Designing a small binder for a NifU family Fe-S cluster assembly protein

The target was a SUF system NifU family Fe-S cluster assembly protein from the Terrabacteria group.

Target sequence: MALDDLYRDVIMDHYKRPRNQGAASDANIVVEGVNPLCGDEVKLWLTVSSDNIVTAANFEGHGCSISQASVSIMTEAITGKPVAEVGRIISEFRAMMLDGADANETLLGDGIALEGVRDFPVRIKCAVLSWNTLKLGLDEHQESSGGHIELSHTES

Starting minibinder: GKMTKEEIKEFAKELEELMKKIKEVGGDSPKGKALYRMLEEAYEYAKKPKPLYKYEFEILKEEALDFIEEALKELQ

In silico complex, binder last:
Amino acid sequence: MALDDLYRDVIMDHYKRPRNQGAASDANIVVEGVNPLCGDEVKLWLTVSSDNIVTAANFEGHGCSISQASVSIMTEAITGKPVAEVGRIISEFRAMMLDGADANETLLGDGIALEGVRDFPVRIKCAVLSWNTLKLGLDEHQESSGGHIELSHTES
Amino acid sequence: GKMTKEEIKEFAKELEELMKKIKEVGGDSPKGKALYRMLEEAYEYAKKPKPLYKYEFEILKEEALDFIEEALKELQ
């Protein structure tokens, strides 16, 4: 199978059959990101345990297929992981998309399918929206000493 | 993988036609403007001598066709 056929299928599967879609009532982090450039919106409900494990990650959103597939992929990559490891996963994804780093399938899972998107700068912003939104939510949670947070952010 | 020169030329024609159709069916909406901008960027990259991945264009094409189809239903 050609690699780009596989990557297309992964992206379209996540877009058409998103994982972890729907609000979560027990989330302690609720964060929203908006990208006006491509008209994308994502809202994340994250549950972080007292042991700093991301035990659940849910989303709602609308926008281009890249942004919606990316958030679906992201929720799968981070669920069950310590917050510190989630930080490394975010850094690996951003390095792949922004710095041309090699894709790290062990950390990114299906996220490696987004590697080819980096050839289109406007699509890069679509792909990274949810990951930037996640980082904001986790950073604010840590700065609040693990308190419940709710916030919204618009990408520039 | 990478597209041939002939595939790139054919895809550029398709992108140009999609851009025209989006303008015709209501490209003034935020979604229409965003799609037009993404198609325009893809068209500009198709003119470069760099190798390009086919699947990126196929996803964008599907999005544009879905938008056009939905817009045409609303005109009925």

All structures and outcomes here are computed predictions, with no experiments behind them.

Round 1 changed the binder's Arg37 to Trp and Glu41 to Pro in its second helix, and Ile59 to Val in its third. Together, they compromised the predicted affinity. Neither this variant nor the starting design could be placed reliably on the target, so contacts offered no explanation, though proline generally disrupts helices. The starting design remained the current lead.

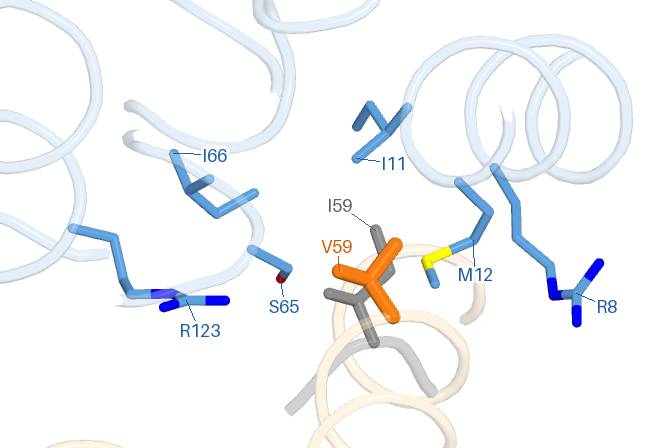
Ile59 to Val near the target's Arg8, Ile11 and Met12, with the old side chain in gray, the new one in orange and target residues in blue. Dashes in these pictures mark polar contacts in a single prediction; only those that persist from model to model count as bonds in the text.

In the round 2 variant, with Arg37 to Lys, Lys54 to Asn and Glu56 to Arg, the modelled interaction was weakened. The changes removed one positive charge and reversed a negative one, but the binder's position was still too uncertain to say what they met. They were dropped.

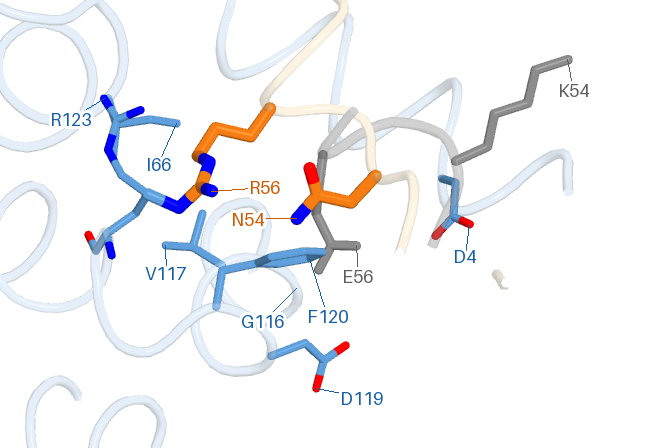
Glu56 to Arg and Lys54 to Asn, with the target's Asp4, Phe120 and Arg123.

For round 3's Phe57 to Leu, Glu58 to Asn and Glu63 to Asp, the model expected binding to fall. All three trimmed side chains on the third helix, and no dependable binding mode emerged. None was kept.

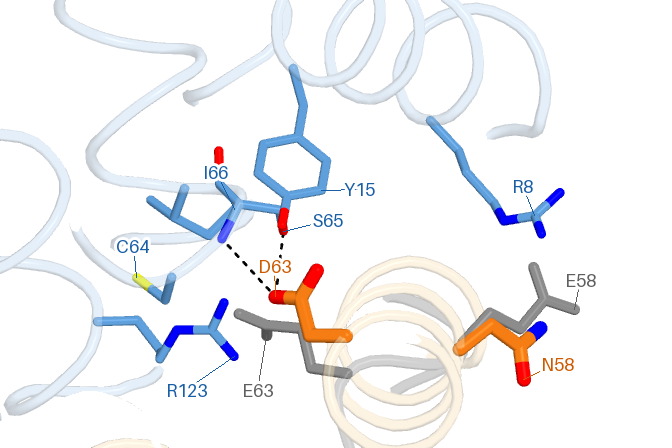
Glu63 to Asp and Glu58 to Asn, with the target's Arg8, Ser65 and Arg123.

In round 4, the binder bearing Arg37 to Phe and Glu56 to Gly was predicted to stick about as well as the current lead. This time there were contacts to read: the new Phe37 rested against the target's Leu37 and Val122, suitably nonpolar partners for a ring, while Gly56 only grazed the target's Phe120. With no clear gain, the starting design stayed.

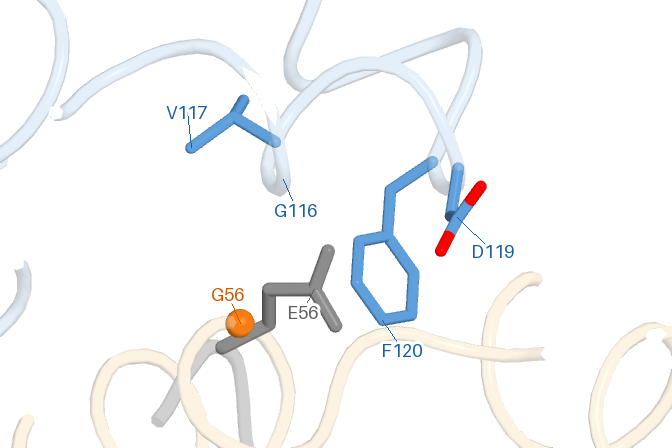
Glu56 to Gly beside the target's Gly116, Val117 and Phe120.

With Glu41 to Lys and Glu63 to Arg in round 5, predicted binding suffered. Both swapped an acid for a base, but without a trustworthy placement the loss could not be traced to a contact. Both were discarded.

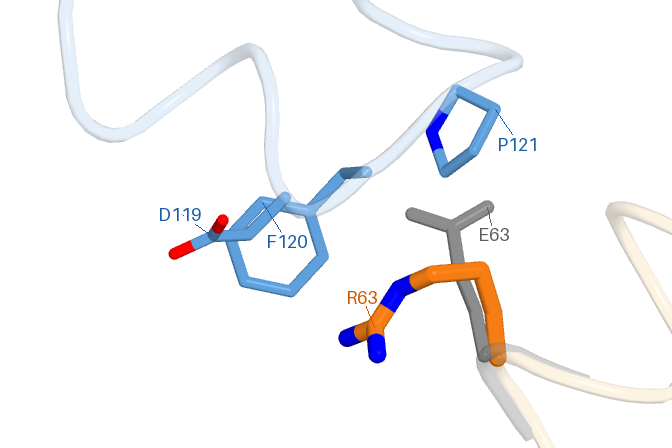
Glu63 to Arg, with the old binder laid onto the new pose and the target's Asp119, Phe120 and Pro121 drawn.

Round 6's Ala42 to Phe and Glu63 to His rendered the binder less sticky in the model. Each put a ring into a helix, and again the complex was too uncertain to interpret. The current lead did not change.

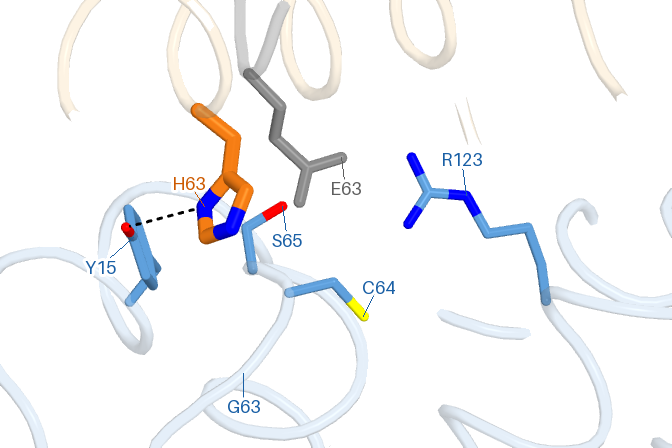
Glu63 to His near the target's Cys64, Ser65 and Arg123.

Introduced in round 7, Glu58 to Asn and Leo60's neighbouring change, Leu60 to Tyr, lowered the predicted affinity. These third-helix changes also left the binder without a settled position, and they were not carried forward.

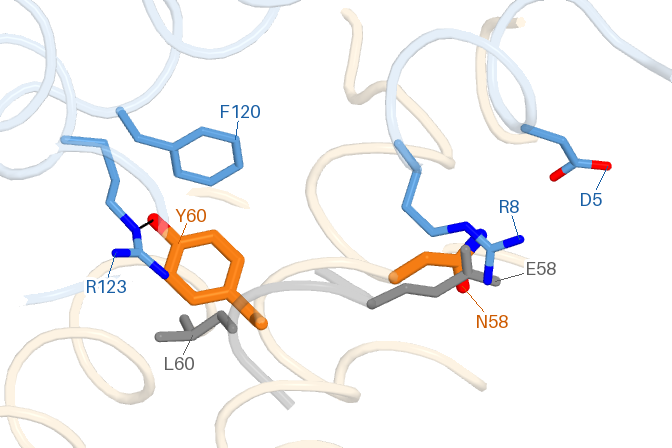
Leu60 to Tyr and Glu58 to Asn, with the target's Arg8, Phe120 and Arg123.

In the round 8 variant, with Gly1 to Pro, Tyr45 to Val and Pro49 to Lys, the predicted interaction was greatly strengthened. Val45, on the second helix, packed against the target's Phe120. Pro1 merely brushed the target's Asp4, and Lys49, in the loop after that helix, made no lasting contact. A compact valine may have left more room for the target's ring, or losing the proline may have freed the loop, but the three changes were never separated. All were kept in the new current lead.

This design had a well-defined interface. The binder's Glu41 hydrogen-bonded to the backbone of the target's Val122, and its Glu56 formed a salt bridge with the target's Arg123. The backbone of the binder's Lys54 and Tyr55 hydrogen-bonded to the target's Asp4.

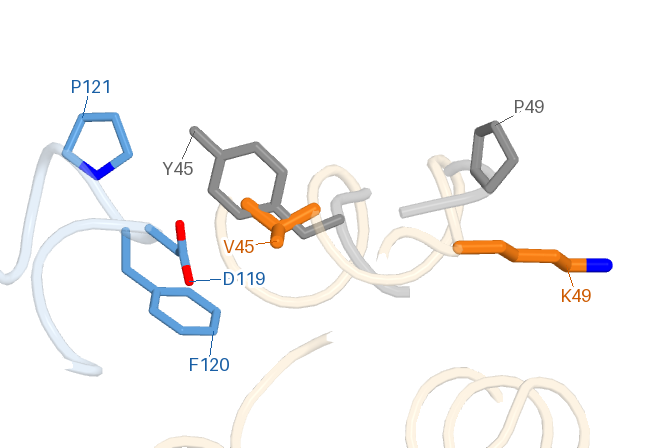
Tyr45 to Val and Pro49 to Lys, with the target's Asp119, Phe120 and Pro121.

For Tyr53 to His and Glu56 to Trp in round 9, the model expected binding to fall sharply. Tyr53, in the loop before the third helix, had lain against the target's Asp4 and Gly116, whereas His53 made a hydrogen bond to Asp4. Trp56 gave up the Arg123 salt bridge and spread across a nonpolar target patch including Ile11, Ile66, Val117 and Phe120. Meanwhile, the binder lost both backbone bonds to Asp4 and Tyr55's bond to the Gly116 backbone. The extra packing apparently could not pay for disturbing the neighbours, and the pair was dropped.

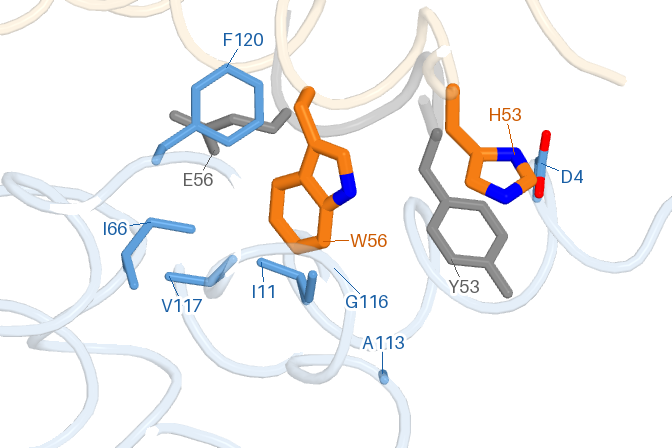
Glu56 to Trp and Tyr53 to His, with the target's Asp4, Ile11, Ile66 and Phe120.

Round 10's binder, bearing Lys31 to Arg, Met38 to His and Tyr53 to Lys, was predicted to stick far worse than the current lead. Position 31 had no stable target contact either way. On the second helix, His38 kept methionine's contact with the target's Arg123 and added Cys38 and Val122. Lys53 traded the tyrosine's packing for a salt bridge with the target's Glu115, and both backbone bonds to Asp4 vanished again. That suggested the trouble lay around position 53, although the changes were not tested singly. None was kept.

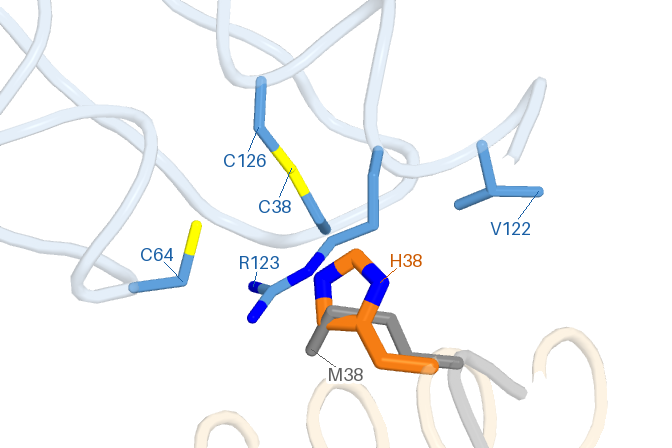
Met38 to His among the target's Cys38, Val122 and Arg123.

When round 11 combined Tyr53 to Lys with Glu56 to Gly, predicted binding suffered. Lys53 now formed a salt bridge with the target's Asp4, touched Gly116 and made a backbone hydrogen bond to Asp119. Gly56 lost the Arg123 salt bridge and scarcely reached the target's Phe120. The binder's Tyr55 came away from the target's Ile11, and both backbone bonds to Asp4 were lost. A charge pair with Asp4 seemed a poor substitute for the original arrangement, and the current lead stayed.

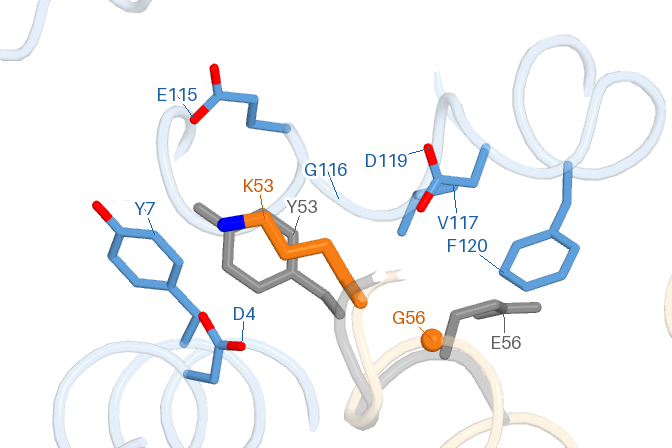
Tyr53 to Lys and Glu56 to Gly, with the target's Asp4, Asp119 and Phe120.

In round 12, Glu41 to Gln, Tyr53 to Phe and Glu56 to Trp left the modelled binder far less sticky. Glu41 had packed along the target's Phe120, Pro121 and Val122 while bonding to the backbone there, a job that suits a charged hydrogen-bond acceptor. With that charge and Tyr53's hydroxyl removed and a bulky ring at 56, the binder no longer had a reliable position. No single change could be blamed, and all were discarded.

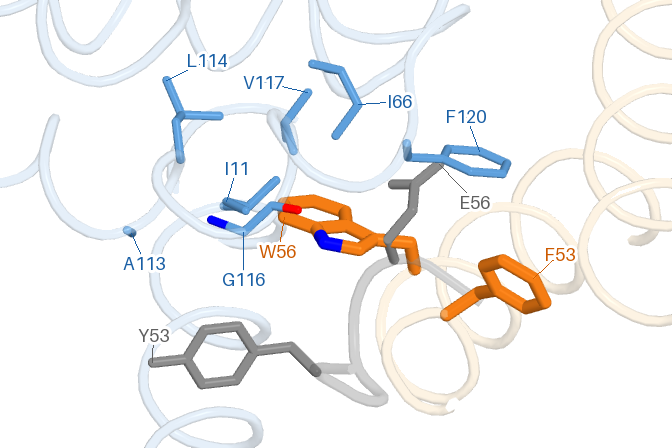
Glu56 to Trp and Tyr53 to Phe, with the target's Ile11, Gly116 and Phe120.

Introduced in round 13, Tyr55 to Arg and Glu56 to Asn severely compromised the predicted affinity. Tyr55, at the start of the third helix, had packed against the target's Asp4, Tyr7, Arg8, Ile11 and Gly116 and hydrogen-bonded to the backbone of Ala113 and Gly116. Arg55 gained a salt bridge with Asp4 but lost Ile11, Ala113 and Gly116. Asn56 exchanged the Arg123 salt bridge for a bond to the Gly116 backbone, and the binder's Lys54 let go of Asp4. Tyrosine's ring and hydroxyl probably tied two target helices to the binder in a way arginine could not. The pair was dropped.

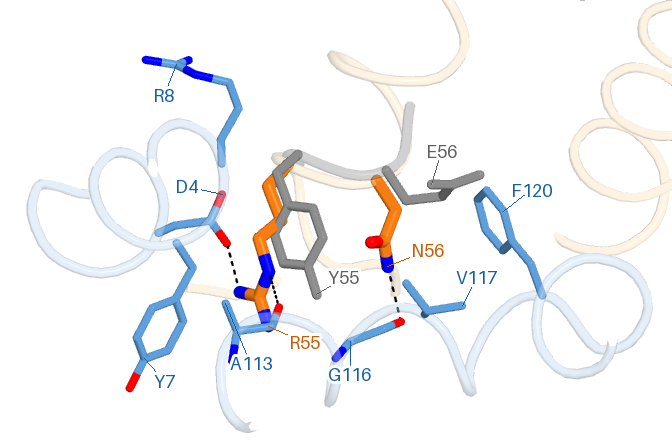
Tyr55 to Arg and Glu56 to Asn, with the target's Asp4, Tyr7 and Gly116.

In the round 14 variant, with Glu41 to Asp, Tyr55 to Leu and Leu60 to Ile, the computed interaction was much weakened, and the placement became unreliable. Leu60 had only skimmed the target's Arg123, so the other changes were likelier causes. Aspartate has a shorter reach than glutamate, and leucine has no hydroxyl to offer the target's backbone. The current lead was retained.

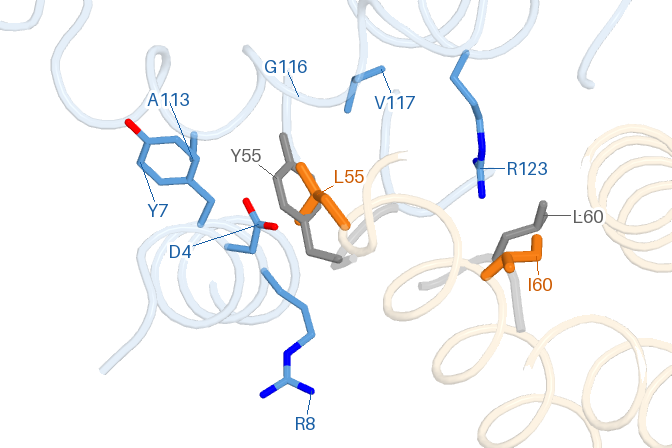
Tyr55 to Leu and Leu60 to Ile, with the target's Tyr7, Gly116 and Arg123.

For round 15's Ala34 to Ser and Met38 to His, both on the second helix, the model expected binding to rise. Ser34 kept alanine's packing against the target's Cys38 and added a hydrogen bond to its backbone, as a small hydroxyl can at an exposed loop. His38 touched the target's Val122 as well as Arg123. The binder's Glu41 gained a bond to the Arg123 backbone, and Lys49 now reached the target's Asp119. The credit belonged to the pair, though the result suggested that His38 alone had not caused round 10's loss. Both joined the current lead.

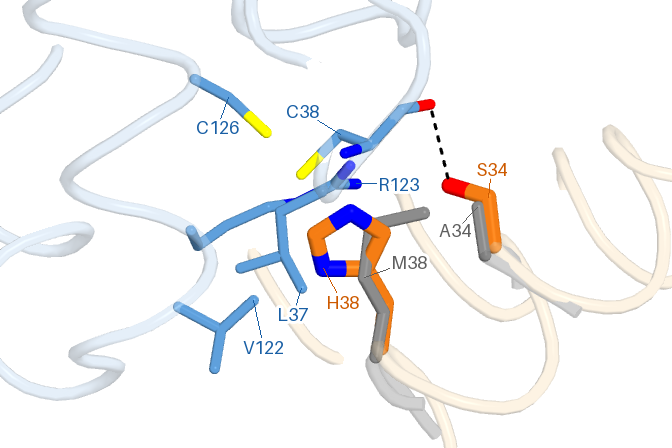
Met38 to His and Ala34 to Ser, with the target's Cys38, Val122 and Arg123.

In round 16, the binder bearing Glu41 to Ala, Leu52 to Ile and Glu63 to Tyr was predicted to stick far worse than the current lead. Alanine could not make Glu41's bonds to the target's Val122 and Arg123 backbone. Leu52, in the loop, had touched the target's Glu115 and made a backbone bond to Asp119. Glu63 had hydrogen-bonded to the target's Ser65 and paired with Arg123, which an uncharged tyrosine could not do in the same way. No dependable complex remained, and the changes were dropped.

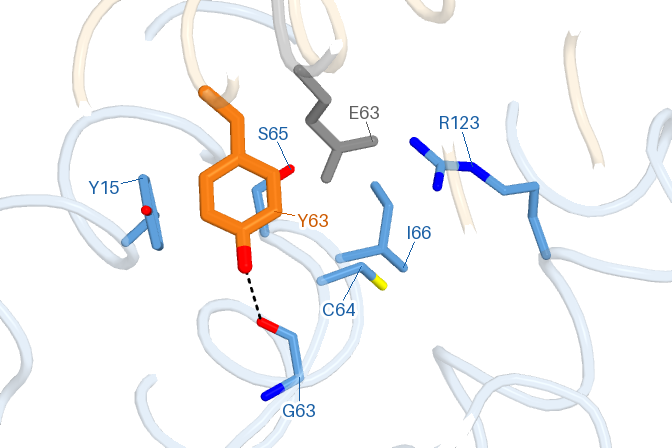
Glu63 to Tyr near the target's Ser65, Ile66 and Arg123.

With Glu56 to Met and Leu60 to Ile in round 17, predicted binding was largely unaffected. Met56 gave up the Arg123 salt bridge but packed against the target's Gly116, Val117 and Phe120, and Ile60 also met Phe120. The binder's His38 lost the target's Val122, and Lys49 lost Asp119. Nonpolar packing seemed to offset those losses, suggesting that the salt bridge at 56 was replaceable. The current lead stayed.

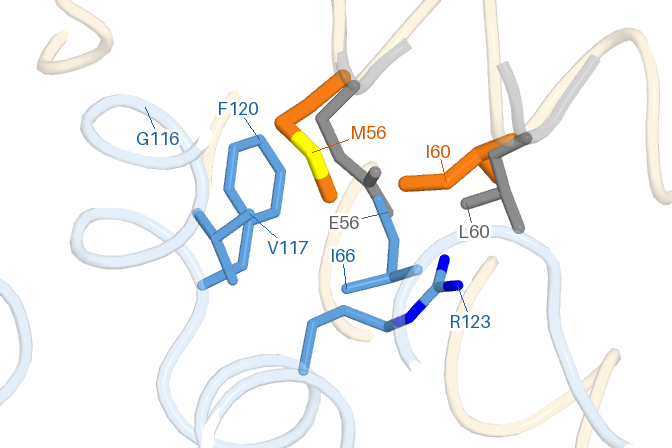
Glu56 to Met and Leu60 to Ile, with the target's Val117, Phe120 and Arg123.

The best design overall came from round 15 and carried Gly1 to Pro, Ala34 to Ser, Met38 to His, Tyr45 to Val and Pro49 to Lys. It was predicted to bind far better than the starting design, with a confidently modelled interface.

Final sequence: PKMTKEEIKEFAKELEELMKKIKEVGGDSPKGKSLYRHLEEAYEVAKKKKPLYKYEFEILKEEALDFIEEALKELQ

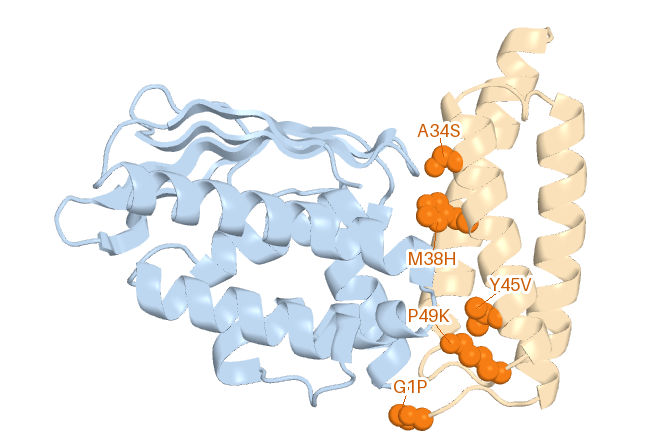
The whole final complex, with the target in pale blue, the binder in pale orange and side chains that differ from the start as orange spheres.

The predictions favor a binder that surrounds the target's Phe120, here with Ala42, Val45, Pro51 and Phe57, and that hydrogen-bonds to exposed target backbone. On the binder, that means glutamate at 41 for the target's Val122 and Arg123, and tyrosine at 55 for Ala113, Gly116 and Val117. They also favor tyrosine at binder position 53, and a backbone at 54 and 55 that stays bonded to the target's Asp4. Serine at 34 and histidine at 38 helped as a pair. Along the binder's third helix, nonpolar Ile59 met the target's Ile11 and Met12, while glutamates at 58, 62 and 63 matched the target's Arg8, Lys16 and Arg123.

Binder position 56 accepted glutamate or, alongside Ile60, methionine, but both variants with tryptophan there fared far worse. Since changes always came in groups, these preferences are inferences. Within that limit, the predictions argue against replacing the binder's Glu41, Tyr53 or Tyr55, and against gaining a salt bridge or extra packing at the cost of the backbone bonds to the target's Asp4.